# Nanobody swaps against an HTH hxlR-type domain-containing protein

Our target is an HTH hxlR-type domain-containing protein from unclassified Chloroflexota.

Target sequence: MDGEALLDAVARGIRRRVEEQARAEERLARFVFREGEPVAPTPGGATASDWRYFVARTLREAGEPGTLALLERIGPDGRRLAELADGPPGSTDRSALADRVGRLSQAGLLGRELETDRVTLTPLGEALLALADELARRAGEVTP

Starting nanobody, numbered sequentially: EVQLVESGGGLVQAGGSLRLSCVASGISIKYGRLAWYRQPPGNERDWVATIRADRTEYADSVKGRFTVSRDNAKNTLYLQMNSLEPEDTATYYCWDGLDHIWGQGTLVTVSS

The predicted pose of the binder on its target:
């Protein structure tokens, strides 16, 4: 049906984020020297209910007020944090933006290049923006 | 095989026009952000234009002269380039953000 490629892109983005987090947690567990043998990180054991939770988490994060508008301002090349901010360095507005970018980065929607302080969209961020665009288009076509 | 293939490049005199095509295979270009970039000889790749959900954006250097569009039935992205200047000489690439892939490029040379 229409939109299958879009749904696949969103699903791949959510899976990638879960897999990256699982690998990071497994790496930490090895440093703690747990009893027993190391367990390979595999989200393949996740149930349908587990995936519904990860989807719900992703939708909540993307749905925070102002998130989609922020993603739209980040072009294919990314944007410097200073170009996104409206205030001087250290201002409340600049700090609030930096905090939001931090949360969205932890959510896997944005990436940060520390050397250049450039913010980019991740594949998941791109997919969610595309989903929002398509849903908005379809909602606008629905008429009484 | 998944790919983007640009075509339509060539040699053109200043003031002339060209239309570039970017044909997608193995993927749909209906969704997400699609963009044109260009790389002048010996320089970094520069953003030219973006299209998403029929909204378009352009770099200041091409605004008013270039038009990006797409034909979903043909799975093809277009760049119409008018009033070409020697500074527009570059290899032009299309990019699909949703699938994170680039085309191979097509060379445009604008002579005086």
């Amino acid at each position: 049906m229409d939109g299958e490629a879009l749904l696949d892109a969103v699903a791949r983005g959510i899976r990638r984020r879960v897999e990256e987090q699982a690998r990071a947690e497994e790496r930490l567990a090895r440093f703690v020297f747990r009893e027993g043998e190391p367990v390979a990180p595999t989200p393949g054991g996740a149930t349908a209910s587990d995936w519904r939770y990860f989807v719900a988490r992703t939708l909540r994060e993307a749905g925070e007020p102002g998130t989609l508008a922020l993603l739209e301002r980040i072009g294919p090349d990314g944007r410097r944090l200073a170009e996104l901010a409206d205030g001087p360095p250290g201002s409340t507005d600049r700090s609030a933006l930096a905090d939001r970018v931090g949360r969205l980065s932890q959510a896997g929607l944005l990436g940060r290049e520390l050397e250049t302080d450039r913010v980019t969209l991740t594949p998941l961020g791109e997919a969610l923006l595309a989903l929002a665009d398509e849903l908005a288009r379809r909602a606008g076509e629905v008429t009484p | 095989e998944v790919q983007l293939v640009e075509s339509g490049g060539g040699l053109v005199q200043a003031g002339g026009s060209l239309r570039l095509s970017c044909v997608a295979s193995g993927i749909s270009i209906k969704y997400g952000r699609l963009a044109w970039y260009r790389q002048p000889p010996g320089n970094e790749r520069d953003w030219v234009a973006t299209i998403r959900a029929d909204r378009t954006e352009y770099a200041d250097s091409v605004k008013g002269r270039f038009t990006v569009s797409r034909d979903n039935a043909k799975n093809t992205l277009y760049l119409q380039m008018n009033s070409l200047e020697p500074e527009d000489t570059a290899t032009y690439y299309c990019w699909d953000g949703l699938d994170h892939i680039w085309g191979q490029g097509t060379l445009v040379t604008v002579s005086s």

Every structure and binding outcome here is a computer prediction, and none has been measured.

## The nanobody's loops and their footing

We begin with glycine in place of Ala35 in the nanobody's CDR1, and aspartate in place of Gly97 in CDR3. This variant is a far poorer predicted binder than the starting design, which remains our template, meaning the best design so far. Ala35 rests against the target's Pro76, while Gly97 just grazes its Glu126. The variant has no reliable bound structure, so we can only infer the cause: glycine removes a nonpolar contact, aspartate brings one negative charge near another, and either could hurt.

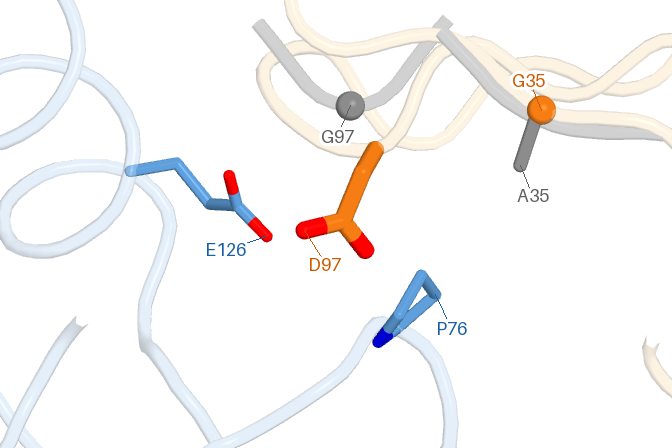
Glycine in place of Ala35 and aspartate in place of Gly97 near target Pro76 and Glu126, with old side chains gray, new ones orange and target residues blue. Dashes in these pictures mark polar contacts in a single prediction; the text follows the consensus of the predictions, so the two can differ.

Now take valine in place of Arg52 in CDR2, with serine in place of Gly97. Again we get a much poorer predicted binder. In the template, Arg52 lies against the target's Glu72 and forms salt bridges with it and with Asp133. Short, uncharged valine cannot do that, though serine may also crowd position 97. The variant's placement is too uncertain to tell us more.

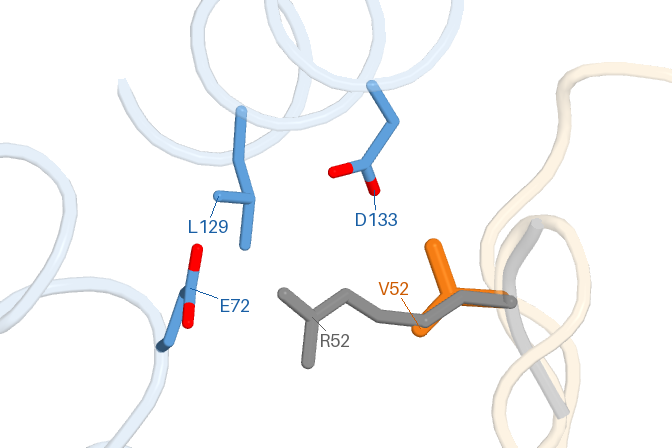
Valine in place of Arg52, beside target Glu72, Leu129 and Asp133.

What about lysine in place of Gly32, together with serine in place of His100? The pair makes a far poorer predicted binder. Gly32 sits at the edge of contact with the target's Ala130, and His100 leans on its Pro123. Lysine may need more room than it has, and serine may fall short of the proline, but we have no trustworthy complex to check.

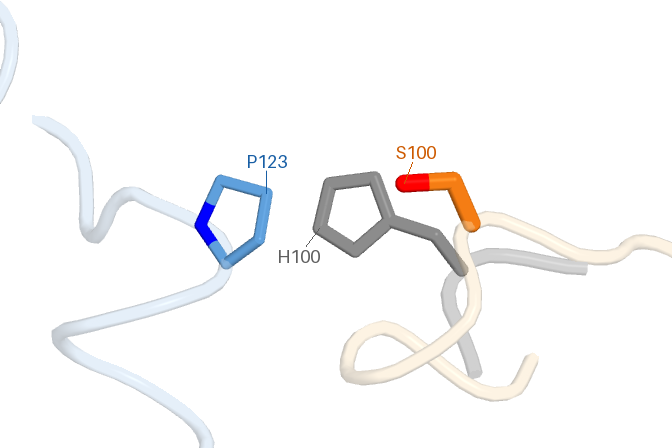
Serine in place of His100, next to target Pro123.

Next come leucine in place of Thr50 and phenylalanine in place of Leu98. A much poorer predicted binder results. Thr50, in CDR2, only brushes the target's Pro76, while Leu98, in CDR3, nestles against Leu6, Ala9 and Ala127 on the target's helices. Both swaps add hydrophobic bulk, which helps only if there is space. Crowding is plausible, although no clear binding mode emerges to show where.

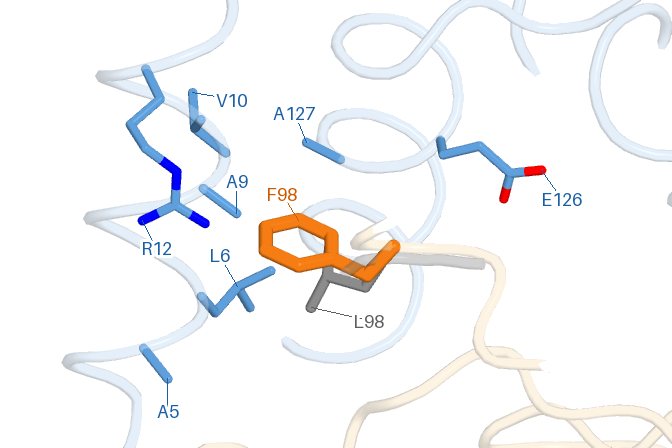
Phenylalanine in place of Leu98, among target residues including Leu6, Ala9 and Ala127.

## Around the target's acidic helices and N terminus

Here is a single swap, tyrosine in place of Arg52. It is a far poorer predicted binder, and this time we can attribute the loss to one position. Tyrosine is large and can hydrogen bond, but it has no positive charge for the target's Glu72 and Asp133. The new contacts are unresolved, but the result suggests that size cannot substitute for salt bridges.

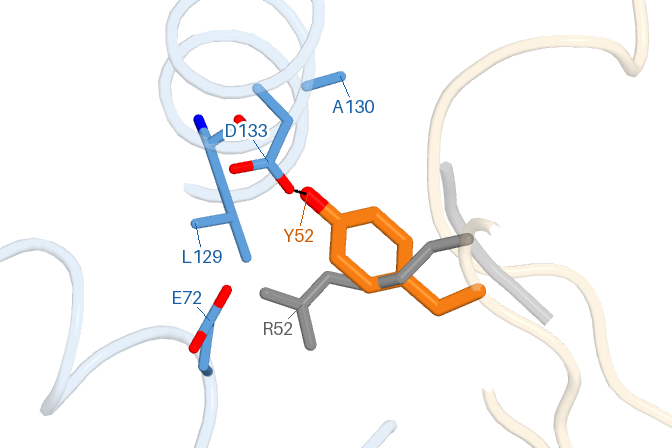
Tyrosine in place of Arg52, facing target Glu72, Leu129, Ala130 and Asp133.

Over in CDR1, aspartate in place of Tyr31 gives a much poorer predicted binder. The tyrosine lies across the target's Gly3, Leu6 and Glu134, and hydrogen bonds to the Gly3 backbone. The variant cannot be placed with confidence. Presumably aspartate gives up the ring's broad contact, and its charge may be unwelcome beside Glu134.

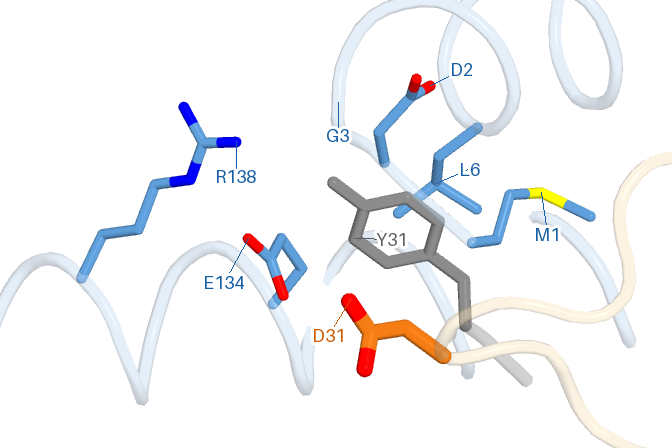
Aspartate in place of Tyr31, with nearby target residues including Gly3, Leu6 and Glu134.

## The Leu121 to Glu126 stretch and its surroundings

Consider glutamate in place of Lys30, along with arginine in place of His100. This is a far better predicted binder, and it becomes the template. Arg100 keeps the contact with the target's Pro123 and adds a hydrogen bond to the backbone of Leu121, a job that suits a long donor side chain. Lys30 has a salt bridge to the target's Asp2 but sits near its positive Arg137. Glu30 sheds both the attraction and the repulsion, and only skims the target's Met1.

Other contacts shift too. The binder's Arg33 gains a hydrogen bond to the target's Glu72 backbone, Leu98 meets target Ala130, and Trp102 meets target Pro76, while Tyr37 lets go of target Asp77. Since the swaps arrive together, we cannot divide the credit.

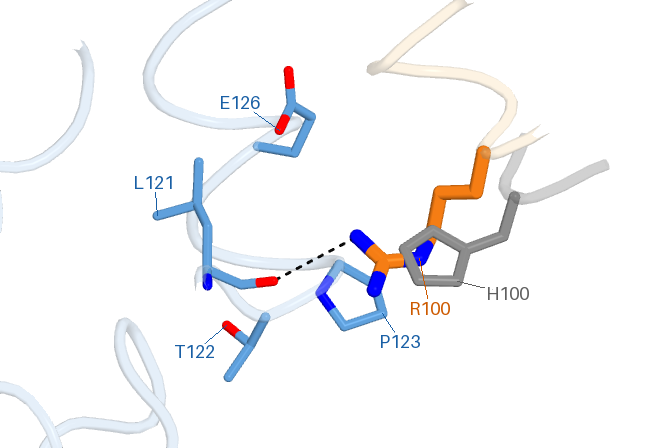
Arginine in place of His100, alongside target Leu121, Thr122, Pro123 and Glu126.

On this template, we have tyrosine in place of Arg52 and serine in place of Gly97. The variant is a far poorer predicted binder, with no dependable docking position. Losing the salt bridges to the target's Glu72 and Asp133 is probably enough, given how tyrosine fares alone. Serine's own effect stays unknown.

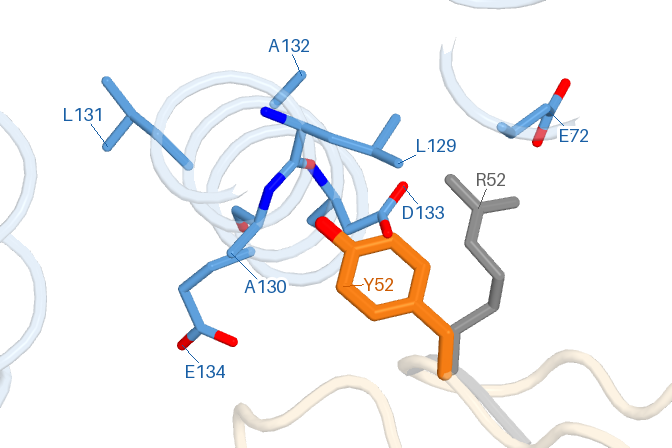
Tyrosine in place of Arg52, near target Glu72 and the stretch from Leu129 to Glu134.

With glutamine in place of Arg100, we get a poorer predicted binder. Glutamine still lies against the target's Pro123, but the hydrogen bond to Leu121 is gone. Elsewhere, the binder's Leu98 loses target Ala130, and its Trp95 picks up target Glu126. Because Glu30 is unchanged, we learn that arginine itself contributes, perhaps through that backbone bond or its charge.

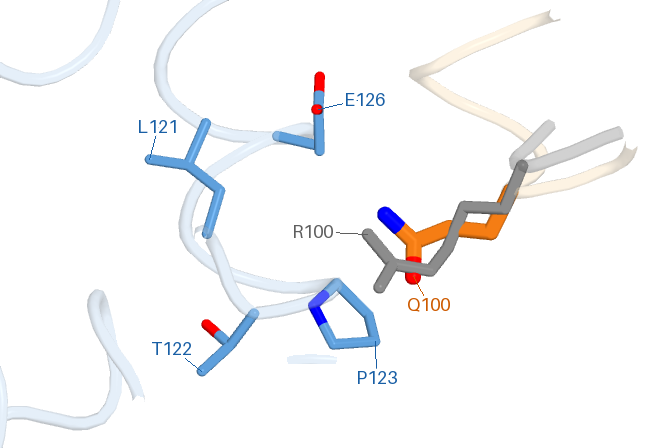
Glutamine in place of Arg100, beside target Leu121, Thr122, Pro123 and Glu126.

Then comes glutamine in place of Arg52, paired with arginine in place of Gly97. Together they make a much poorer predicted binder, whose position on the target is unclear. Notice that the net charge is unchanged, so location seems to matter. Glutamine cannot form Arg52's salt bridges, and the new arginine, although it could in principle pair with the target's Glu126, may not fit.

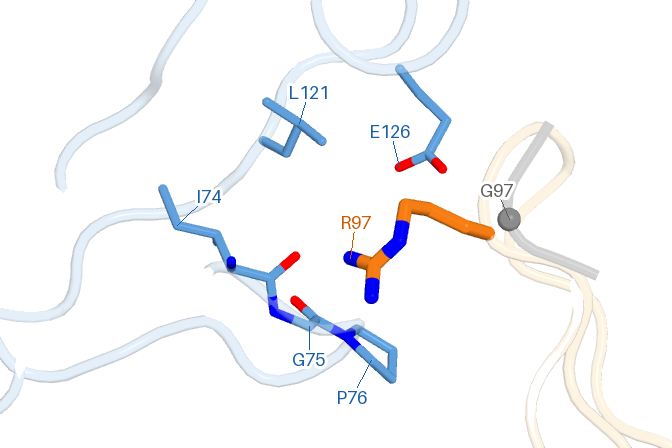
Arginine in place of Gly97, among target Ile74, Gly75, Pro76, Leu121 and Glu126.

How about aspartate in place of Gly97 by itself? That is a far poorer predicted binder. Glycine, with no side chain, is already just touching the target's Glu126, so aspartate could bring crowding, repulsion or a strained loop. Without a credible bound structure, we cannot choose among them.

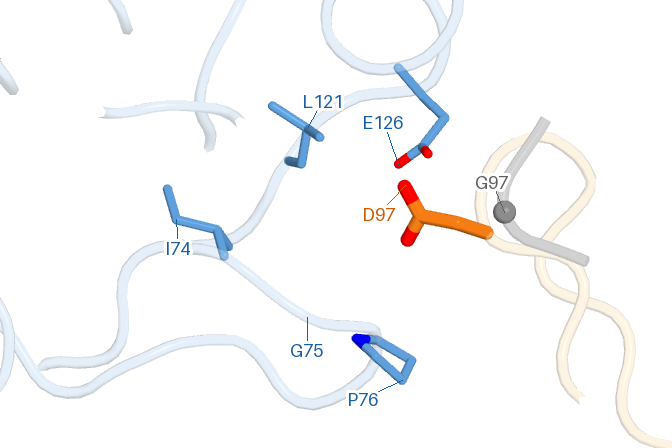
Aspartate in place of Gly97, among target Ile74, Gly75, Pro76, Leu121 and Glu126.

Put aspartate in place of Arg100, and the nanobody is a much poorer predicted binder. Its contacts cannot be read reliably, but aspartate's short side chain cannot donate arginine's hydrogen bond to the target's Leu121. It also brings negative charge toward the target's Glu126, which may explain why it costs more than glutamine.

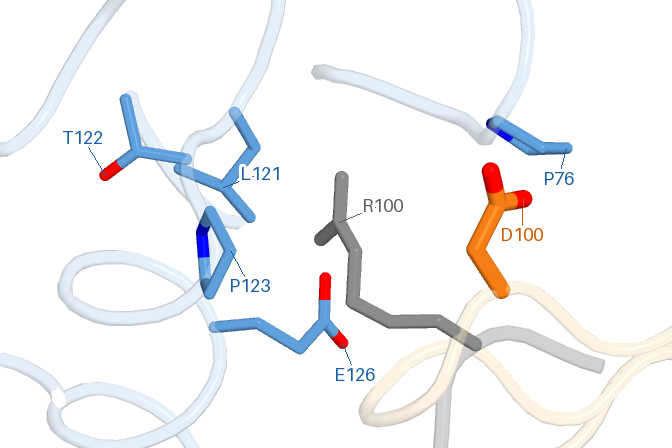
Aspartate in place of Arg100, near target residues including Leu121, Pro123 and Glu126.

## CDR3 and CDR1 near Leu6 and Ala130

We turn to alanine in place of Leu98. Here too, we have a far poorer predicted binder. The template's leucine touches the target's Leu6, Ala127 and Ala130, and a methyl group probably cannot cover that nonpolar patch. The variant yields no convincing complex in which to see the gap.

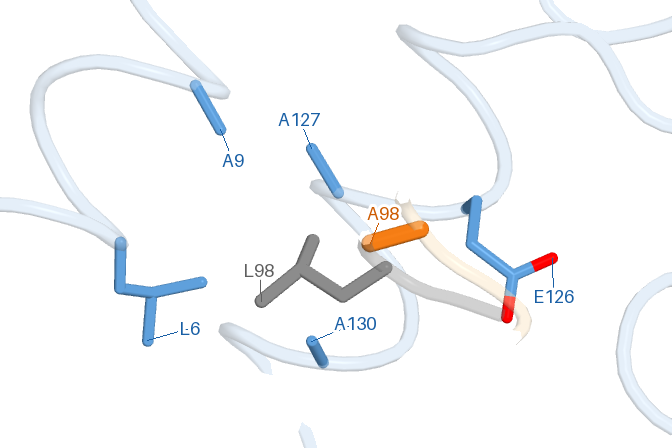
Alanine in place of Leu98, opposite target Leu6, Ala9, Glu126, Ala127 and Ala130.

Phenylalanine in place of Tyr31, with asparagine in place of Gly32, produces a much poorer predicted binder. In this template, Tyr31 rests on the target's Gly3, Leu6 and Glu134, and phenylalanine keeps the ring while dropping the hydroxyl. Asparagine adds a side chain close to the target's Ala130. With the variant's orientation uncertain, either swap could be responsible.

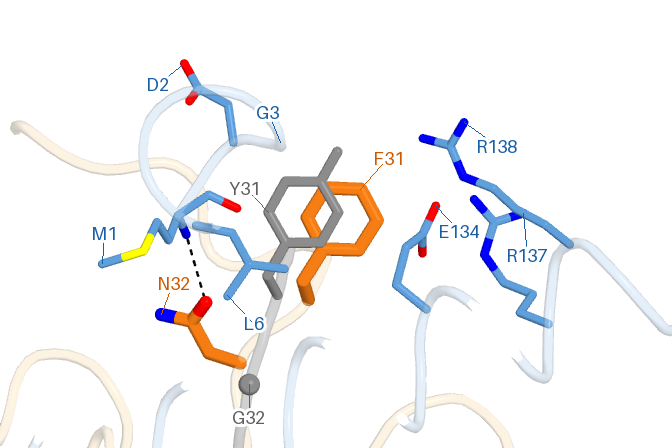
Phenylalanine in place of Tyr31 and asparagine in place of Gly32, near target residues including Gly3, Leu6 and Glu134.

Now take asparagine in place of Asp99, in CDR3. This variant is a better predicted binder and becomes the template. Neither side chain makes a consistent contact with the target, so direct contacts do not explain the gain. Removing a negative charge might ease the approach to an acidic surface, but that is conjecture.

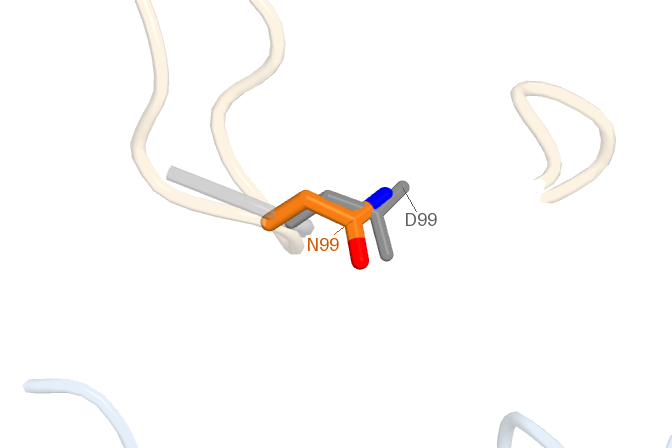
Asparagine in place of Asp99, with no target residue close enough to draw.

## The whole interface

The best design overall carries glutamate in place of Lys30, asparagine in place of Asp99 and arginine in place of His100. It is a far better predicted binder than the start, with moderate confidence in its modelled interface.

Final sequence: EVQLVESGGGLVQAGGSLRLSCVASGISIEYGRLAWYRQPPGNERDWVATIRADRTEYADSVKGRFTVSRDNAKNTLYLQMNSLEPEDTATYYCWDGLNRIWGQGTLVTVSS

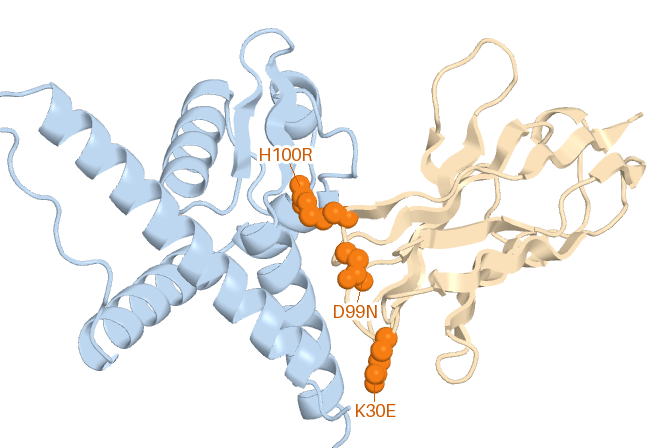
The final complex, with the target pale blue, the binder pale orange, and Glu30, Asn99 and Arg100 as orange spheres.

So what does this target want? The predictions favor arginines that reach its acids and exposed backbone. The binder's Arg52 bridges target Glu72 and Asp133, Arg55 pairs with Glu72, and Arg100 bonds to the Leu121 backbone. Arg33 pairs with target Glu126 and bonds to the backbone of Glu72 and Ile74.

They also favor nonpolar contacts of fitting size: Leu98 against target Ala127 and Ala130, and Tyr31 across target Gly3, Leu6 and Glu134. The binder's aromatic Tyr37, Trp95 and Trp102 gather around target Pro76, although, like Arg33 and Arg55, they are untested by any swap.

On the binder, the predictions argue against removing the charge at 52, shrinking Leu98, or placing aspartate at 31, 97, 99 or 100. That is no blanket rule against acids, since the best design has Glu30. Glycine is the safer choice at 32 and 97, bearing in mind that most of that evidence comes from paired swaps.